Student: What is the target?

Tutor: It is a bacterial PilZ domain-containing protein. The site spans a helix and neighboring strands and loops, with nonpolar side chains bordered by acidic ones. All structures and binding outcomes here are computed predictions, not measurements.

Student: The target sequence is MKFPVTATREHQGKTLSIDCDQETLSLFDATGQRLCILTWGTLIEHMLSVDEDARFAHSRVHPRAPLAIKVHCTTTDGKHFDSLTGGIGGGGLFIESSAPLAPGTDLKIEFALPDRPSQKFETRAKVAWTRSKPERYLLFPGMGIQFTDIDPEAQARLIDLVASLNRTRATA

The starting minibinder, our first template, is SLEKVMRKFVSEMDPEHFPEAERKYKEALEKMKNASDAEEYRISMEFVQELIAIQPDKPIELILKFQQ

Predicted starting complex, target first:
């Protein structure tokens, strides 16, 4: 659903789009160009971390979509765990975890995309950053994951899926 | 918790909207009782969208404050 921004001078004339299916918020300018997109989970985290000045500035080569899928993760020492994603893109994903792994940890990740649930992806990845619990607010800690050896064809399909999901939400 | 965020959105509404906003809040909490973690996120987001339908300027202003 789309809502005109009228109360905030800095954003006056822009449109806020809320996509509950993809759990994203998008800001559009007066010409209809998408200025930014963020996940609901990111907004929640920011609201619970009101006093944070150390918030990461995010610049991504590959856009992400807020898709919650089950992932199976295996560490190099053979430990494994299942989790849900909070966002997925062509270069990586965010895994929600109450005990995120340290940055630099290598993982094997297995998951299936919703458009082809019988076809599973397997890729190696590295923990790029973590969000451990802030003292005051802990909504969904987790870790940002970068793919390290994703097959280029698989990556292209993931990029196309994310672009398709973002286009579908933009037309709703 | 997610409940704290939802309460923050209610508290930012103008007081004339509190009865309806609180009804929507209680409805969302009821839906969450048996929901998975992923479903709770969606329910909370749908709840905020309902608050925007009641009074657009306050919930949107709060969203944009934390988006930056």
């Amino acid at each position: 659903m789309k809502f005109p921004v009228t109360a905030t001078r800095e954003h006056q004339g822009k449109t806020l789009s809320i996509d509950c299916d993809q759990e994203t918020l998008s800001l559009f300018d007066a010409t209809g160009q998408r200025l930014c997109i963020l996940t609901w989970g990111t907004l929640i985290e920011h609201m619970l971390s009101v006093d944070e000045d150390a918030r990461f500035a995010h610049s991504r080569v590959h856009p992400r979509a807020p898709l919650a899928i089950k992932v199976h993760c295996t560490t190099t020492d053979g430990k494994h765990f299942d989790s849900l994603t909070g966002g997925i893109g062509g270069g990586g994903l965010f895994i929600e975890s109450s005990a995120p792994l340290a940055p630099g940890t290598d993982l094997k990740i297995e998951f299936a995309l919703p458009d082809r649930p019988s076809q599973k992806f397997e890729t190696r990845a590295k923990v790029a950053w973590t969000r451990s619990k802030p003292e005051r607010y802990l909504l969904f800690p987790g870790m940002g994951i970068q793919f390290t050896d994703i097959d280029p064809e698989a990556q292209a399909r993931l990029i196309d899926l994310v672009a398709s999901l973002n286009r579908t939400r933009a037309t709703a | 918790s997610l409940e704290k965020v939802m309460r923050k959105f209610v508290s930012e509404m103008d007081p004339e909207h509190f009865p309806e906003a609180e009804r929507k809040y209680k409805e969302a909490l009821e839906k969450m009782k048996n929901a998975s973690d992923a479903e709770e996120y969606r329910i909370s987001m749908e709840f905020v969208q309902e608050l925007i339908a009641i009074q657009p300027d306050k919930p949107i202003e709060l969203i944009l404050k934390f988006q930056q």

Binder L2 touches target I44, and binder R42 forms a salt bridge with target D21. Are L2I and R42F predicted to weaken the interaction?

Tutor: Yes, greatly, and no reliable pose emerges. Phenylalanine cannot pair with an acid, a plausible cost, though L2I may contribute.

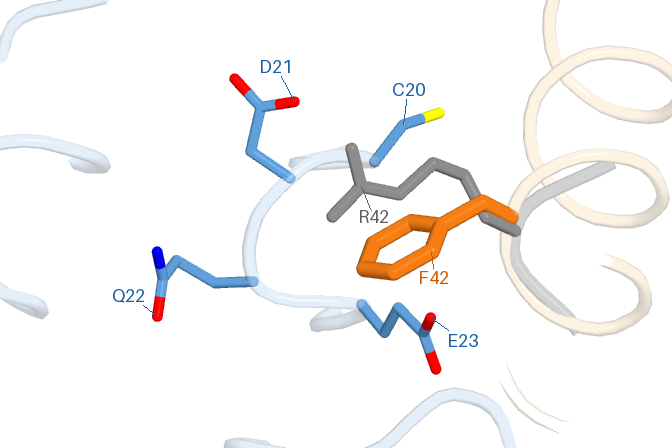
R42F near target C20, D21 and E23, with the old side chain gray, the new one orange and target residues blue. These views use one predicted model apiece and draw its polar contacts as dashes; some don't hold up in repeat predictions, and the text doesn't count them.

Student: Binder I63 rests on target L16 and L43, and binder L64 on target V5 and H11. Would I63A with L64Y make the binder better?

Tutor: Probably not; the prediction is far worse, with the placement uncertain. Alanine may leave a hollow, or tyrosine may crowd its neighbors.

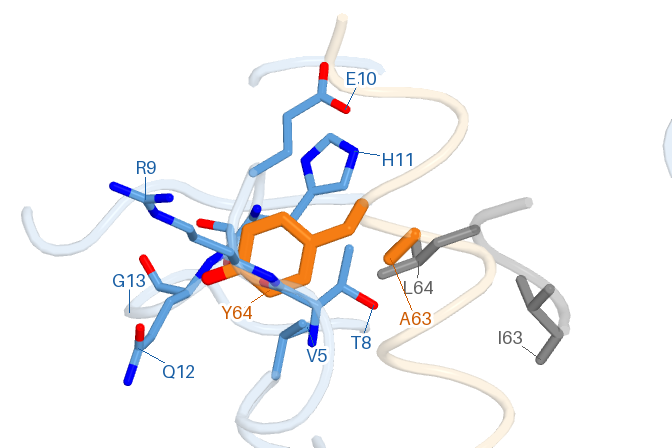
L64Y and I63A, with target V5, T8 and H11.

Student: Binder Y41 lies against target W40 and G41. Is Y41V, plus I63Q at that leucine contact, predicted to bind more strongly?

Tutor: No, it appears to bind far more weakly, without a dependable pose. Valine has less reach, and polar glutamine probably suits the target's leucines poorly.

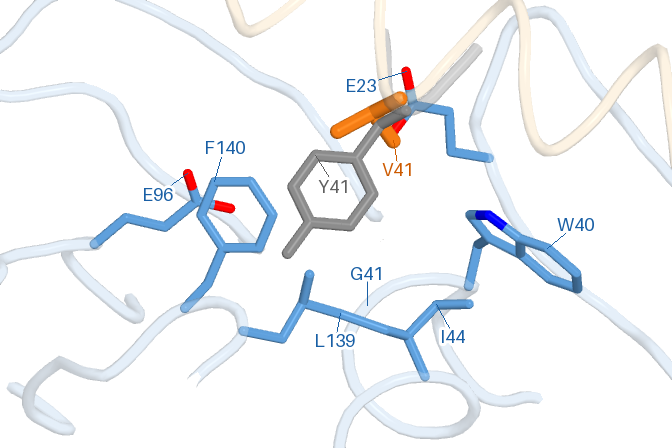
Y41V, with target W40, G41 and I44.

Student: Binder K4 grazes target L48, F9 contacts target W40 and M47, and S44 hydrogen-bonds to that tryptophan. With K4N, F9I and S44L, is predicted binding tighter or looser?

Tutor: Looser, and the pose is unresolved. Losing the aromatic ring or the hydrogen-bonding hydroxyl could each matter.

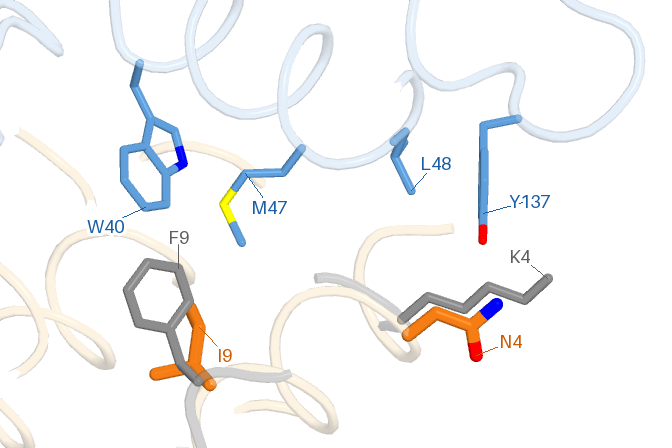
K4N and F9I, with target W40, M47 and L48.

Student: Binder I52 touches target F3. Does I52T weaken the modelled interaction?

Tutor: No, it is predicted to tighten greatly, and this becomes the template. The pose shifts, and threonine touches both F3 and I18 on the target. Binder Q49 gains target I18 and C20, and binder Y41 hydrogen-bonds to the backbone of target L138, although binder F9 leaves target W40. The smaller, still branched side chain may let the helix settle better.

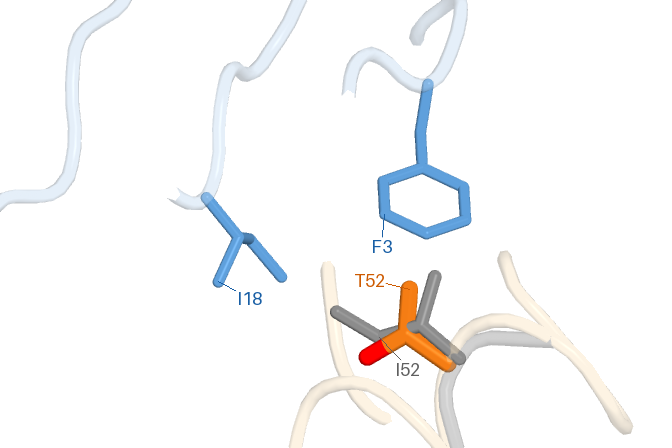
I52T, with target F3 and I18.

Student: Binder V5 nestles among target I44, M47 and L48, while binder E61 brushes target A7 and T8. Would V5L with E61H help?

Tutor: Probably not; it looks far worse, and the prediction cannot place the binder reliably. Leucine may be too long for that spot, but the histidine's effect is not separable.

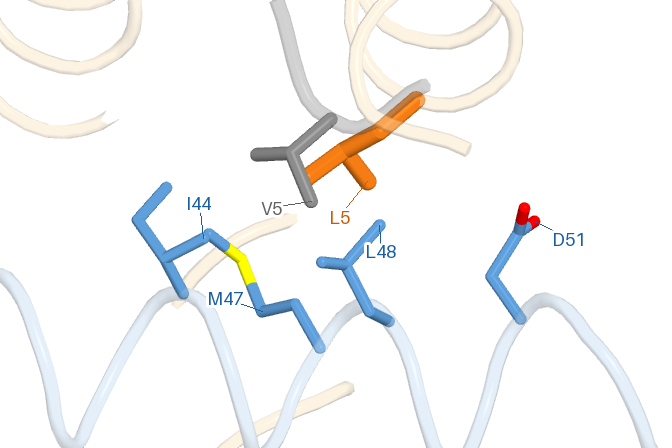
V5L, with target I44, M47 and L48.

Student: Binder F66 covers target H46, M47 and V50. Is F66I predicted to bind more strongly?

Tutor: No, it appears much weaker. The pose moves, with isoleucine meeting target L38, L43 and H46, and binder Y41 loses its hydrogen bonds. The flat ring seems to help hold the binder in register along the target helix.

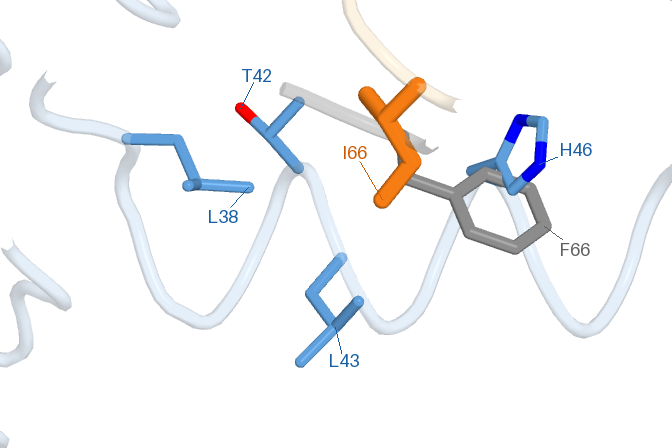
F66I, with target L38, L43 and H46.

Student: Binder R42 now pairs with target D21 and E23, and F66 still sits on the helix. Do R42I and F66P give tighter or looser predicted binding?

Tutor: Much looser, with no trustworthy pose. Isoleucine removes the charge, while proline removes the ring and probably distorts the binder's helix.

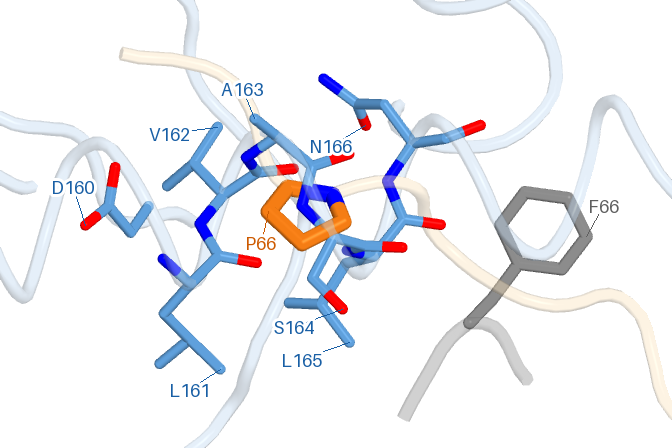
F66P, with target residues D160 through N166.

Student: Binder Q67 touches target C36. Is Q67M, with R42K at the acidic patch, predicted to weaken the interaction?

Tutor: No, the modelled interaction tightens, and both mutations enter the template. Lysine keeps the salt bridge to target D21, and methionine reaches target L25, S26 and L38. A flexible nonpolar chain plausibly suits those leucines, though neither mutation is tested alone.

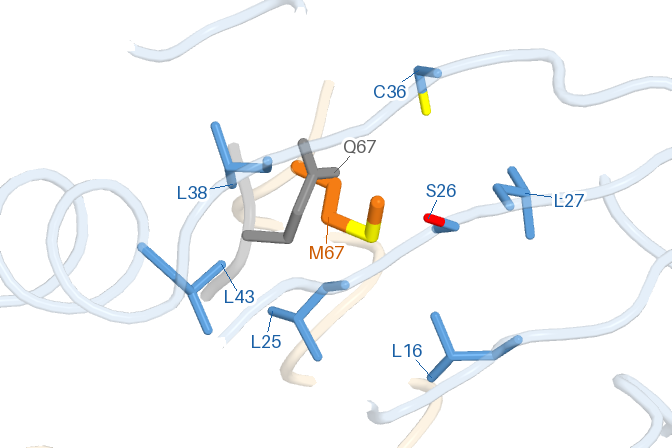
Q67M, with target L25, S26, C36 and L38.

Student: Binder R7 has no steady partner, D57 skims target A7, and F66 touches target L43, H46, M47 and V50. Would R7Y, D57N and F66W improve things?

Tutor: Probably not; the prediction is worse. Tyrosine finds no lasting partner, and asparagine rests on target A7. Tryptophan keeps the same neighbors but loses a backbone hydrogen bond to target H46, and binder K4 leaves target L48. The larger ring may fit less well, but the cause is unclear.

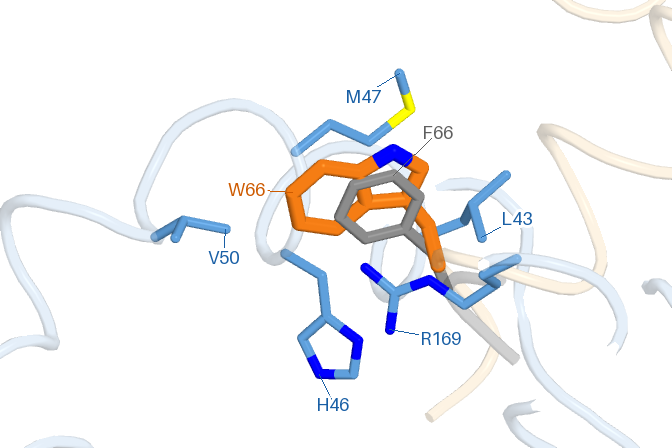
F66W, with target L43, H46, M47 and V50.

Student: Binder M45 spreads over target I18 through C20, E23 through L25, and W40. Binder E61 brushes target T8, and I63 meets target L16 and L25. Is the M45L, E61A, I63L variant predicted to bind more strongly?

Tutor: Yes, it appears stronger, and all three carry forward. L45 keeps target I18, C20, E23 and W40, while A61 and L63 keep their partners. Nearby, binder K42 gains target E23 and binder L64 gains target T8, but other contacts disappear. Leucine and alanine favor helices, which may help; the contacts alone do not explain the gain.

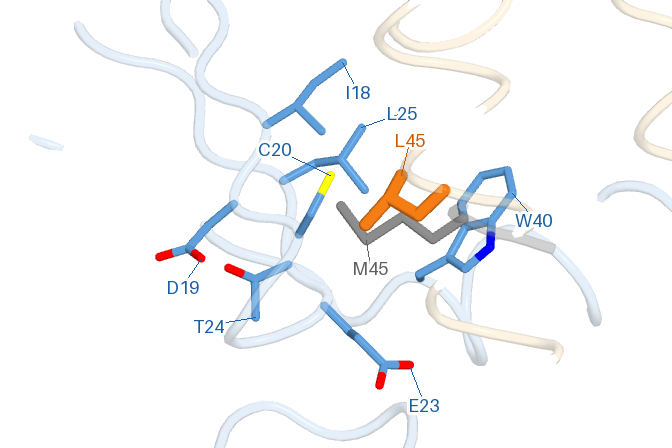
M45L, with target I18, C20, E23 and W40.

Student: Binder S1 grazes target L48, L45 occupies the pocket just described, and M67 lies among target L16, L25, L38 and L43. With S1V, L45Y and M67Y, is predicted binding tighter or looser?

Tutor: Far looser, and no clear pose forms. Either tyrosine may be too bulky and rigid for its pocket.

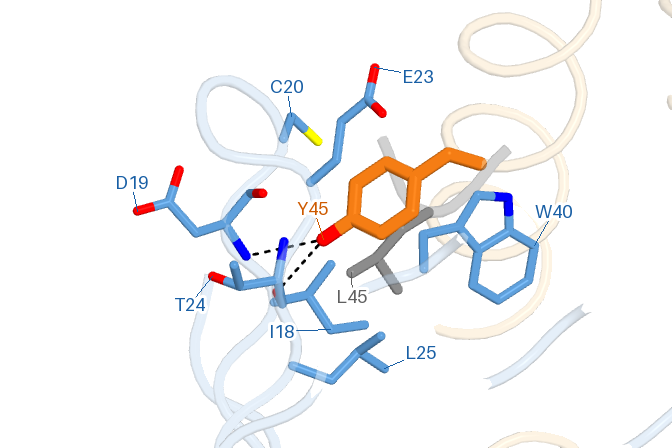
L45Y, with target I18, C20, E23 and W40.

Student: Binder Y41 touches target I44 and shares a backbone hydrogen bond with target W40, which L45 also contacts. Do Y41Q and L45A weaken the modelled interaction?

Tutor: Yes, it is predicted to weaken. Glutamine only skims the surface, and alanine retains just target W40. Both mutations probably give up useful nonpolar packing.

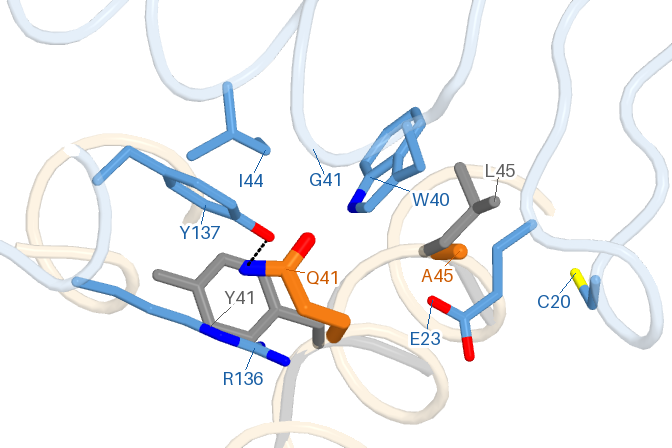
L45A and Y41Q, with target C20, E23, W40 and I44.

Student: Binder V48 also rests on target W40. Would V48F make the binder better?

Tutor: Probably not; the prediction is far worse, with no settled pose. This lone mutation suggests there is little room beside the tryptophan.

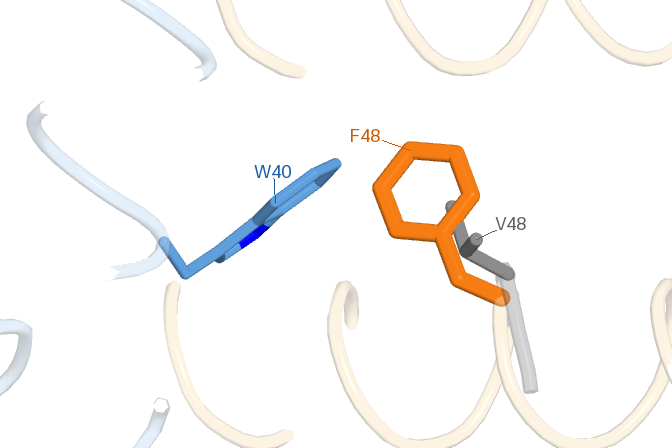
V48F, with target W40.

Student: Binder F66 lies on the target helix and M67 in the leucine cluster. Is F66Q with M67W predicted to bind more strongly?

Tutor: No, it appears far weaker, and the pose shifts. Glutamine makes a backbone hydrogen bond to target H46 and touches M47, but loses V50. Tryptophan trades target L16 and L43 for L27 and C36, perhaps because it cannot fit where methionine does.

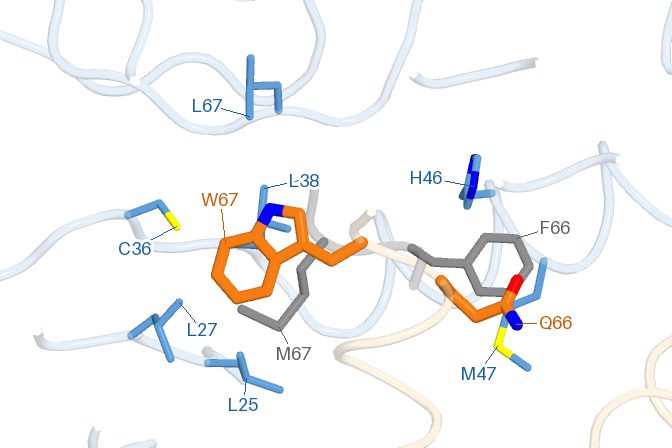
M67W and F66Q, with target L27, C36, H46 and M47.

Student: Binder T52 touches target F3. Does T52D give tighter or looser predicted binding?

Tutor: Much looser. Aspartate still meets target F3, but binder K42, E46 and Q49 lose target E23, C20 and M1, respectively. This nonpolar spot seems to accept threonine's hydroxyl much more readily than a negative charge.

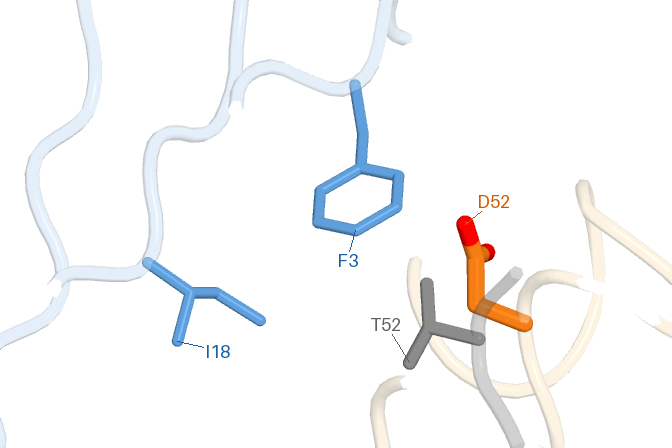
T52D, with target F3 and I18.

Student: Binder F9 contacts target W40 and M47, while D37 has no stable partner. Are F9Y and D37S predicted to weaken the interaction?

Tutor: Yes, greatly, leaving the pose in doubt. The added hydroxyl may be awkward to bury, although D37S could affect the binder's own fold.

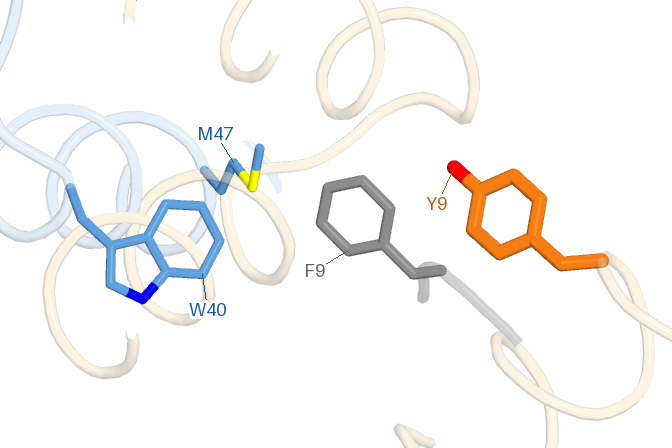
F9Y, with target W40 and M47.

Student: Binder E46 touches target C20, M67 fills the leucine cluster, and Q68 hydrogen-bonds to target H11. Would E46S, M67I and Q68A help?

Tutor: Probably not; the prediction is far worse and gives no convincing placement. All three shorten the side chain, so each may fall short of its partners.

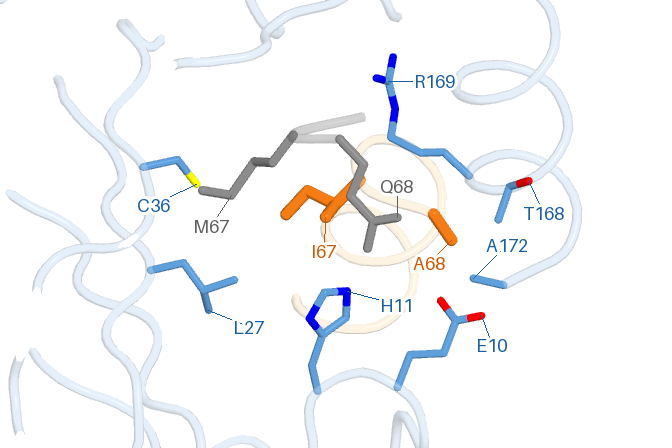
M67I and Q68A, with target H11, L27 and C36.

Student: Which design is best overall?

Tutor: The one carrying R42K, M45L, T52 from I52T, E61A, I63L and Q67M. It is predicted to bind far better than the start, with a confidently modelled interface.

Its sequence is SLEKVMRKFVSEMDPEHFPEAERKYKEALEKMKNASDAEEYKISLEFVQELTAIQPDKPIALLLKFMQ

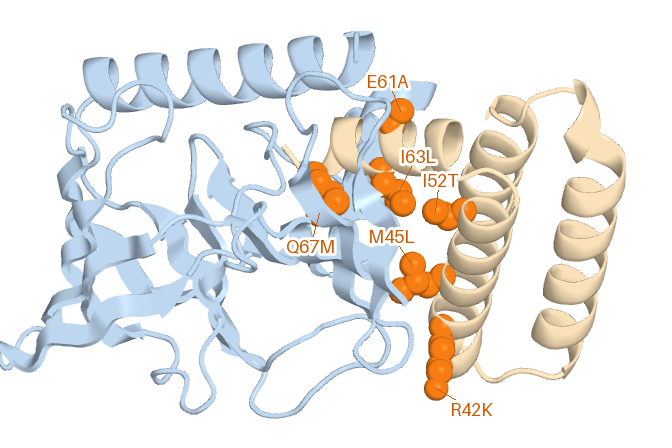
The final complex, with the target pale blue, the binder pale orange and side chains that differ from the start as orange spheres.

Student: What does this target want from a binder?

Tutor: The predictions favor closely fitted nonpolar packing. Around target W40, they favor binder F9, Y41, L45 and a compact V48, with S44 supplying a hydrogen bond. Binder V5 and F66 cover the target helix around M47. Binder I60, L63, L64 and a flexible M67 cover the strands, including target L16, L25 and L38. At the edges, the predictions favor a positive charge at binder position 42, facing target D21, and a small, uncharged threonine at 52, against target F3.

Single mutations argue most directly against a bulky ring at binder position 48, an acid at 52 and isoleucine in place of F66. Combined mutations suggest, less firmly, avoiding large aromatics at 45 and 67, small or polar residues at 63, and loss of the charge at 42.